How can a nanobody grip a surface where aromatic and aliphatic side chains lie among carboxylates and exposed backbone? This site on an ArdA family antirestriction protein from Enterobacteriaceae poses that problem: a binder must cover the greasy groups while giving the polar ones partners in place of water.

Target sequence: MHTVTTPAVYVGTYHKYNCGSLAGQWLDVTDFDDEAEFYAACRALHADEAEPELMFQDNEGFPSDMASECHINWAFVEAFKSAEENHQAVVGGLYRRLRF

Starting nanobody: QVQLVESGGGSVQAGGSLRLSCAASGNTDDISVMGWFRQGPGKEREGVASIFRRSGNTYYTDSVKGRFTISQDNAKNTIYLQMNSLKPEDTAMYFCAGKLKYIGTGDVESEADYWGRGTQVTVSS

A model of the two together, with the target as the first chain:
């Protein structure tokens, strides 16, 4: 089985997008304690703008309806964190039980 | 080390079309987004279009929306820019650019990590 893809987004701004800029950066959404901390990090990436209007220009590790250009379903992020711990425990247990 | 090589530039009359190609070579697995920039005479370099390698999501500057189409062939590590309904103001040196995928840190002010040498597009009235 391939490694599970952790939810991440490419954080840009509508201003930079409208200028045709690639400026932005990937953030792993699960690295943040809560939604407020995540958005604070996004704004810090674009501190050159006084009031950046954030745009999530790409994402990975989300079902198609759990992230968009302007929204991240934070309930999914929390569920992923719980399922990742559970998945690692299950995979580890299953692996140890398989005789080779 | 990534190399980007553009081709397909040339001269065309207004209303015409051109198709640019950019082939990437080297350690291309780390490239997350590729795009086209242009620099006209006496102007600053500006972004034109970009495409995210895995998702295929595309973005365009307003002045080219509806006229230009970016696309990719990941098997050939190549992106394309189909330029239709060309105008004299589209005259510029067109550069291919790529940005690496990395999480958490990096230079946000950097527009791209790798640049091609450029290909000239000239649109005459």
């Amino acid at each position: 089985m391939h490694t599970v893809t952790t939810p991440a987004v490419y954080v840009g701004t509508y201003h930079k997008y409208n200028c045709g800029s690639l400026a932005g950066q990937w953030l792993d959404v699960t690295d943040f304690d809560d939604e407020a901390e995540f958005y604070a990090a996004c704004r810090a990436l674009h501190a050159d703008e006084a009031e950046p209007e954030l745009m999530f220009q790409d994402n990975e590790g989300f079902p198609s309806d759990m992230a968009s250009e302007c929204h991240i379903n934070w309930a999914f992020v929390e569920a992923f964190k719980s399922a990742e711990e559970n998945h690692q425990a299950v995979v580890g247990g299953l692996y140890r039980r398989l005789r080779f | 080390q990534v190399q980007l090589v553009e081709s397909g530039g040339g001269s065309v009359q207004a209303g015409g079309s051109l198709r640019l190609s950019c082939a990437a070579s080297g350690n291309t697995d780390d490239i997350s987004v590729m795009g086209w920039f242009r620099q006209g005479p006496g102007k600053e370099r500006e972004g034109v279009a970009s495409i995210f390698r895995r998702s295929g999501n595309t973005y365009y500057t307003d002045s080219v929306k509806g006229r230009f189409t970016i696309s990719q062939d990941n098997a050939k590590n190549t992106i394309y820019l189909q330029m239709n309904s060309l105008k004299p103001e589209d005259t510029a040196m067109y550069f291919c650019a790529g940005k690496l995928k990395y999480i958490g840190t990096g230079d946000v002010e950097s527009e791209a990590d790798y640049w091609g040498r450029g290909t000239q597009v000239t649109v005459s009235s």

Every structure and binding change here is a computational prediction, not an observation. Residues are numbered sequentially along each chain, without an antibody scheme. Each mutant is made from the working design, the best binder so far, by altering its binding loops (CDRs).

## Mutant 1: CDR3

Does p.Lys101Arg with p.Thr105Tyr improve predicted binding, or is it a liability?

Result: Neither; it's neutral, and the working design stands. Like lysine, arginine lies against target Trp26 and forms a salt bridge with target Glu60, suggesting that either long cation serves. Tyr105 in the binder loses threonine's backbone hydrogen bond to target Gln25.

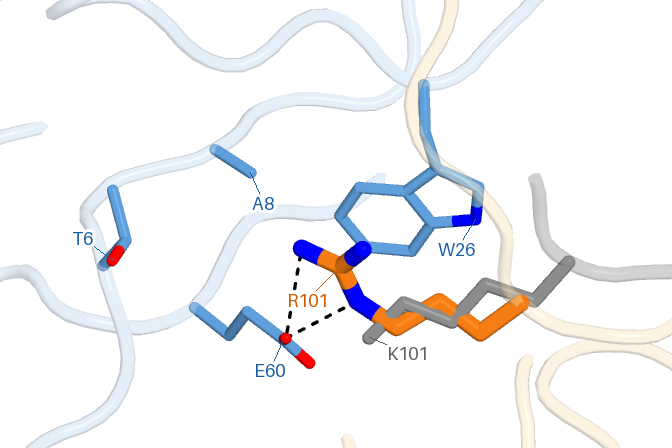
The p.Lys101Arg mutation, old side chain gray and new orange, with target Trp26 and Glu60 in blue. These views use one predicted model apiece and draw its polar contacts as dashes; some don't hold up in repeat predictions, and the text doesn't count them.

## Mutant 2: CDR1 and CDR3

Will the target be bound less tightly in the model after p.Ser32Gly, p.Lys101His and p.Val108Leu?

Result: Yes, far less tightly, so none is kept. Originally, binder Ser32 grazes target Trp26, binder Lys101 pairs with target Glu60, and binder Val108 rests on target Gln25 and Leu45. The mutant cannot be placed reliably, so contacts cannot identify the culprit.

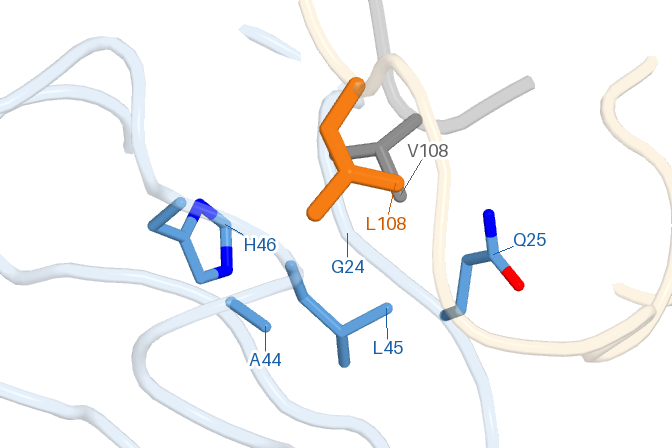
The p.Val108Leu mutation with target Gln25 and Leu45.

## Mutant 3: CDR2 and CDR3

Which tag fits the prediction for p.Arg54Ser with p.Thr105Tyr: better, worse or tie?

Result: Tie, and neither is kept. Serine gives up arginine's salt bridge to target Glu60, while tyrosine leans on target Phe32. Either the bridge matters little or new contacts offset its loss.

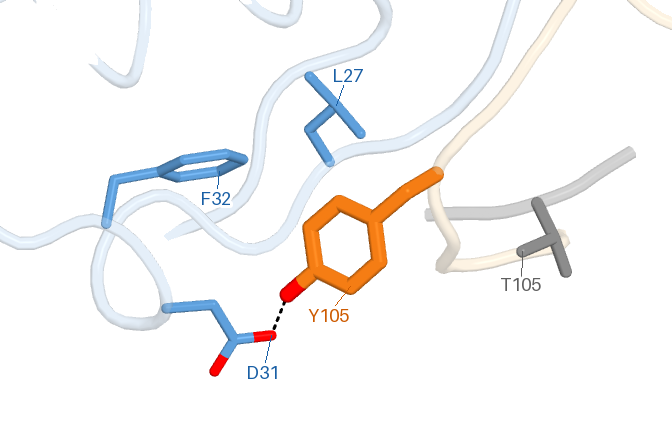
The p.Thr105Tyr mutation near target Leu27 and Phe32, with the old binder laid onto the new pose.

## Mutant 4: CDR2 and CDR3

Would p.Phe52Val, p.Tyr59Asp and p.Ile103Leu tighten or loosen the modelled grip?

Result: Loosen it greatly; the mutant has no dependable pose and is dropped. Binder Phe52 normally covers target Tyr10, Gln57 and Asp58, and binder Tyr59 covers target Tyr17, Met55 and Gln57. Removing both rings and adding a carboxylate near an acidic surface plausibly hurts, though the leucine may contribute.

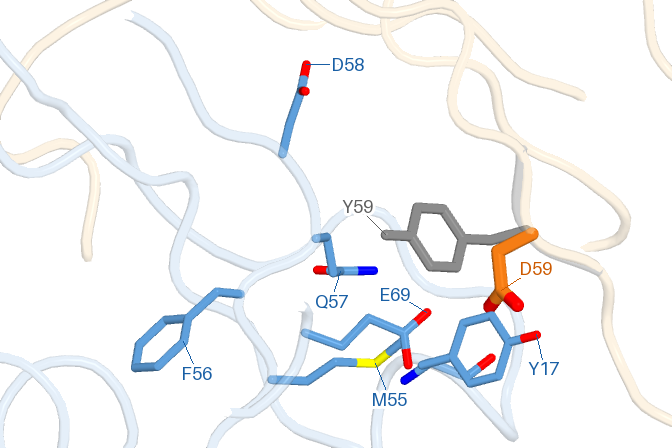
The p.Tyr59Asp mutation, laid onto the earlier pose, near target Tyr17, Met55 and Gln57.

## Mutant 5: CDR3

Is p.Lys99Tyr with p.Lys101His expected to improve binding, or is it a liability?

Result: It's a severe liability and is discarded. Binder Lys99 ordinarily donates a hydrogen bond to the backbone of target Gly24, and binder Lys101 pairs with target Glu60. Exchanging both flexible cations for rings may disrupt that fit, but no trustworthy pose emerges to check this.

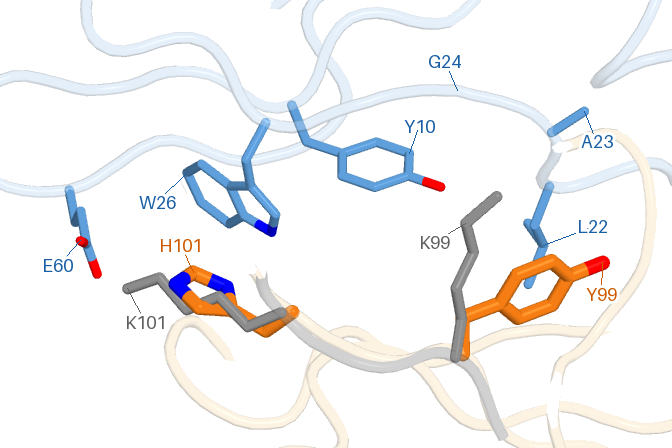
The p.Lys99Tyr and p.Lys101His mutations with target Gly24, Trp26 and Glu60.

## Mutant 6: CDR2 and CDR3

Will predicted binding be weaker after p.Phe52His, p.Tyr59Leu and p.Glu111Leu?

Result: Yes, weaker, and the working design stays. Binder Glu111 only brushes target Ser21 and Leu22, so suspicion falls on replacing the large rings that meet target Tyr10 and Tyr17. An uncertain pose leaves this a guess.

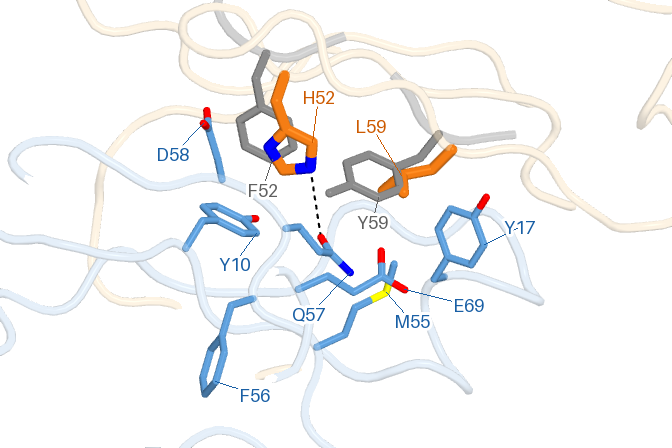
The p.Tyr59Leu and p.Phe52His mutations with target Tyr10, Tyr17 and Gln57.

## Mutant 7: CDR3

Is p.Ile103Phe with p.Asp107Pro computed to be better, worse or a tie?

Result: Better, and both enter the working design. Isoleucine touches target Trp26 and Asp28; the broader phenylalanine also reaches target Ala8 and Leu27. Proline replaces an aspartate with no lasting contact and skims target Ala44 and Leu45. Wider coverage of the strands probably helps, and proline may stiffen the loop.

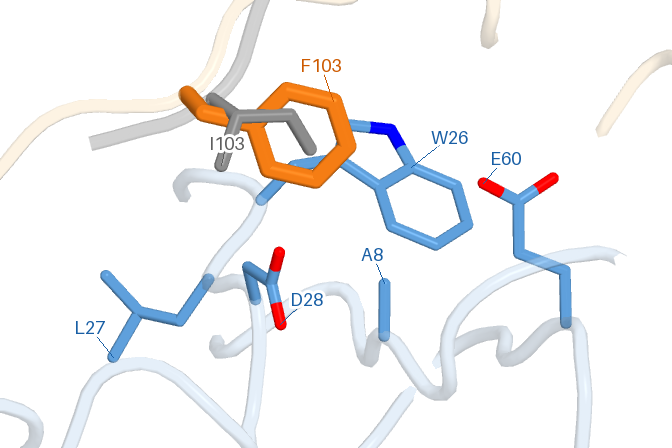
The p.Ile103Phe mutation with target Ala8, Trp26, Leu27 and Asp28.

## Mutant 8: CDR2

Would p.Phe52Tyr, p.Ser55Asp and p.Tyr59Trp tighten or loosen the predicted grip?

Result: Neither, likely, so none is kept. Binder Tyr52 retains phenylalanine's packing and adds a hydrogen bond to target Gln57, while tryptophan extends from target Tyr17 across Asn18, Cys19 and Gly20. Aspartate, however, replaces serine's hydrogen bond to target Asp58 with a clash of like charges, perhaps cancelling those gains.

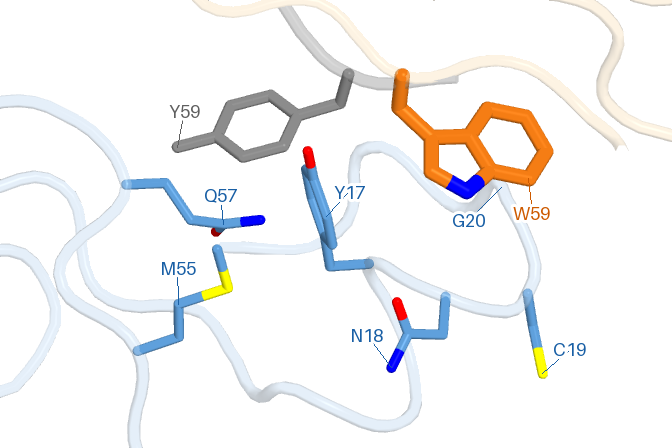
The p.Tyr59Trp mutation with target Tyr17, Asn18, Cys19 and Gly20.

## Mutant 9: CDR3

Does combining p.Lys101Leu, p.Phe103Tyr and p.Glu111Leu improve modelled binding, or is it a liability?

Result: It's a liability and is dropped. Binder Leu101 still meets target Trp26 but cannot pair with target Glu60. The new tyrosine hydrogen-bonds to that glutamate, yet leaves target Ala8, Leu27 and Asp28. Binder Leu111 only grazes target Ser21, where glutamate sat snugly. Any of these losses could matter.

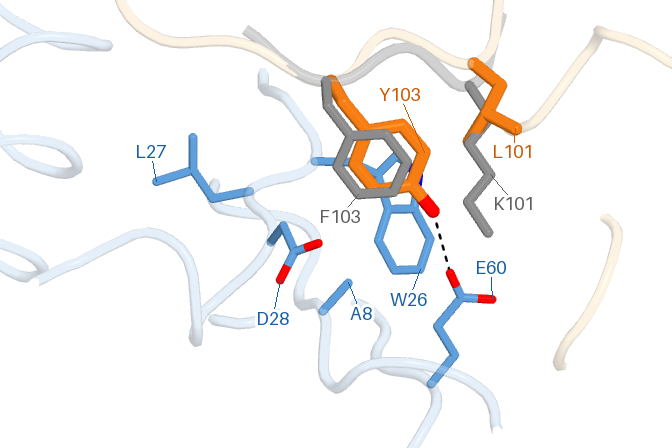
The p.Phe103Tyr and p.Lys101Leu mutations with target Trp26, Asp28 and Glu60.

## Mutant 10: CDR3

Will the target be held less tightly in the model after p.Thr105Lys and p.Pro107Phe?

Result: Yes, much less tightly, and neither is retained. Both old residues touch the target only lightly, around its Leu45, and the mutant has no credible pose. The contacts do not explain so large a loss.

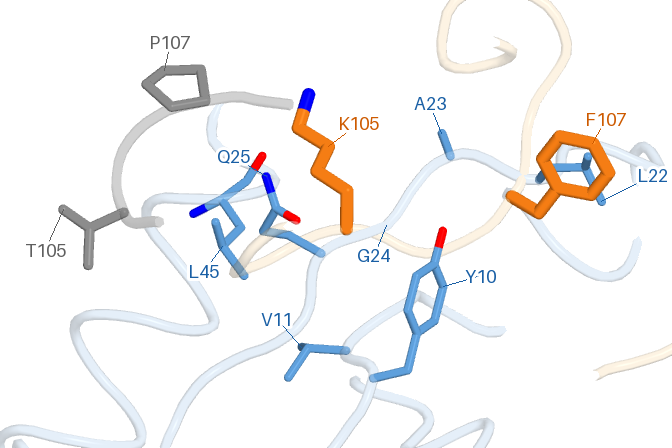
The p.Pro107Phe and p.Thr105Lys mutations, laid onto the earlier pose, near target Gln25 and Leu45.

## Mutant 11: all three CDRs

Better, worse or tie: what is predicted for p.Val33Leu, p.Tyr59His and p.Tyr102Arg?

Result: Better, and all three are carried forward. The longer leucine settles against target Tyr10 and Leu22, which valine scarcely reaches. Histidine keeps a ring against target Tyr17 and adds a hydrogen bond to it. Arginine loses tyrosine's packing on target Gln25, so the first two seem likelier contributors. Binder Lys99 also gains hydrogen bonds to target Tyr10 and the backbone of target Leu22.

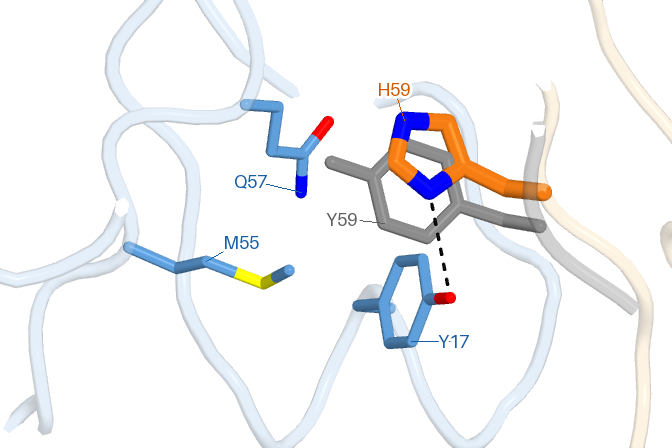
The p.Tyr59His mutation with target Tyr17, Met55 and Gln57.

## Mutant 12: all three CDRs

Would p.Ser32Asp, p.Ser55Ala and p.Val108Asn tighten or loosen the computed grip?

Result: Loosen it sharply, so the working design stands. Alanine cannot make binder Ser55's hydrogen bond to target Asp58. Asparagine puts a polar amide where valine nestles against target Ala23, Gly24 and Leu45. Either may matter more than binder Ser32's faint touch on target Trp26, but the pose is unresolved.

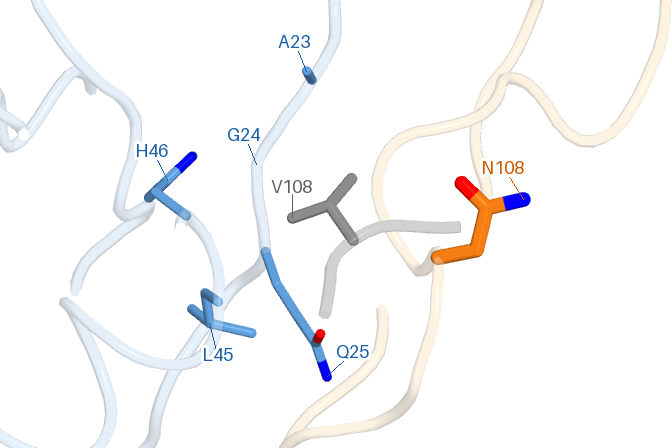
The p.Val108Asn mutation with target Ala23, Gly24 and Leu45.

## Mutant 13: CDR1 and CDR3

Do p.Ser32Asp, p.Gly104Ser and p.Gly106Lys improve predicted binding, or are they a liability?

Result: They improve it and join the working design. Aspartate closes in on target Trp26 and hydrogen-bonds to it, despite the like charge of target Asp58 nearby. Binder Ser104 preserves glycine's backbone hydrogen bond with target Trp26 and adds packing on target Gln25. Lysine merely skims target Leu45. Replacing two glycines may also steady the loop; the credit cannot be divided.

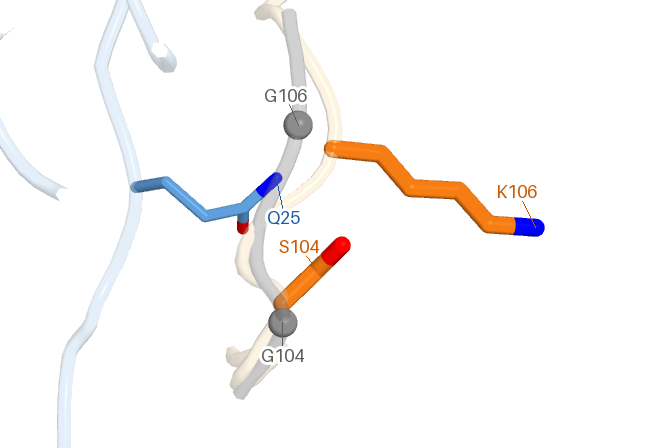
The p.Gly104Ser and p.Gly106Lys mutations with target Gln25.

## Mutant 14: CDR3

Is the target expected to be bound less tightly after p.Lys101His and p.Ser110Thr?

Result: No, more tightly, and both are kept. Histidine lies against target Trp26 and Glu60, replacing lysine's salt bridge to the latter with a hydrogen bond. Threonine, like serine, hardly reaches target Ala23, making histidine the likelier cause. The same histidine appears in mutants 2 and 5, so its value may depend on the residues around it.

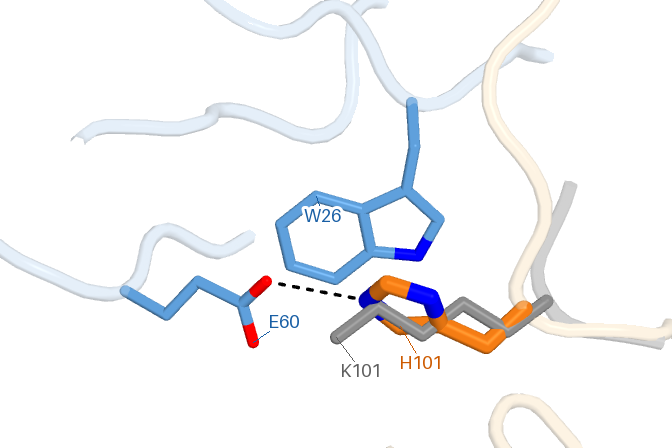
The p.Lys101His mutation with target Trp26 and Glu60.

## Mutant 15: CDR2 and CDR3

How does the model tag p.His59Lys with p.Ser104Asn: better, worse or tie?

Result: Worse, by far, and both are rejected. Lysine gains a salt bridge to target Glu69 but forfeits histidine's hydrogen bonds to target Tyr17. Asparagine loses the backbone pairing with target Trp26. The binder shifts, breaking hydrogen bonds to target Glu60 and Leu22 too, which the new bridge apparently cannot repay.

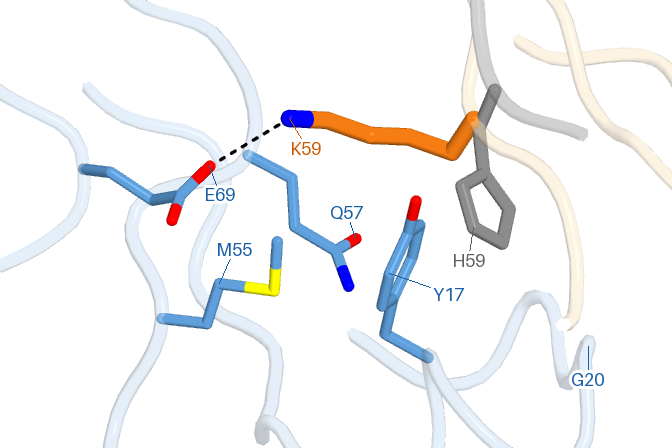
The p.His59Lys mutation with target Tyr17 and Glu69.

## Mutant 16: CDR1 and CDR2

Would p.Leu33Phe with p.Phe52Leu tighten or loosen the predicted grip?

Result: Loosen it greatly; neither is kept, and no convincing pose emerges. Binder Leu33 fits against target Tyr10 and Leu22, and binder Phe52 spans target Tyr10, Trp26, Gln57 and Asp58. The swap preserves overall hydrophobicity, suggesting that shape at each position matters.

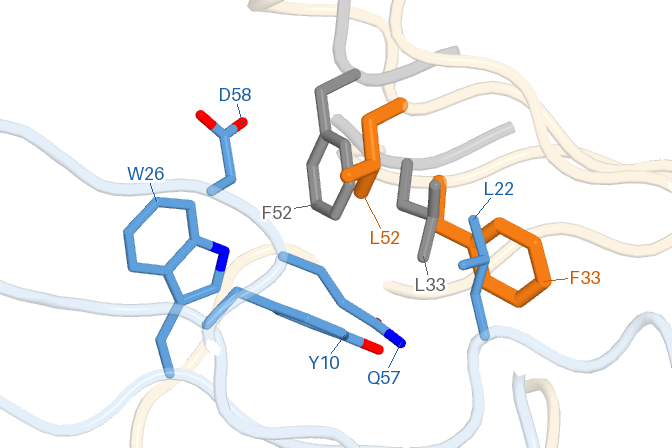
The p.Phe52Leu and p.Leu33Phe mutations with target Tyr10, Leu22 and Trp26.

## What this target wants

Mutant 14 is the best design overall, predicted to bind far better than the starting nanobody.

Final sequence: QVQLVESGGGSVQAGGSLRLSCAASGNTDDIDLMGWFRQGPGKEREGVASIFRRSGNTHYTDSVKGRFTISQDNAKNTIYLQMNSLKPEDTAMYFCAGKLHRFSTKPVETEADYWGRGTQVTVSS

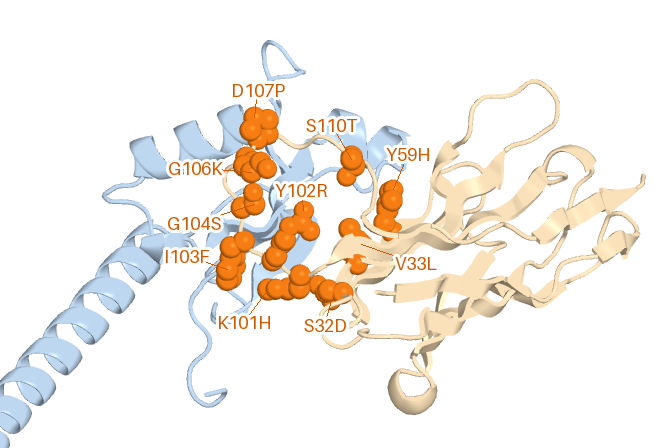
The final complex, target pale blue and binder pale orange, with side chains that differ from the start as orange spheres.

The predictions favor well-fitted nonpolar side chains: binder Leu33 on target Tyr10 and Leu22, binder Phe52 across target Tyr10 and Trp26, binder Phe103 over target Ala8 and Trp26 to Asp28, and binder Val108 against target Leu45. Framework Phe37 of the binder also covers target Leu22.

Around these, they favor polar partners. Binder position 59 suits a ring against target Tyr17, with histidine adding hydrogen bonds. Position 101 suits a side chain that both lies on target Trp26 and bonds to target Glu60. Binder Ser55 and Asn57 satisfy target Asp58, while binder Lys99, Ser104 and Glu111 engage the target backbone at Gly24, Trp26 and Leu22, respectively.

The predictions disfavor shrinking binder Phe52, removing the ring at 59, making 101 purely nonpolar, replacing Val108, or disturbing the backbone pairing at 104. Because every mutant combines mutations, each of these preferences remains an inference.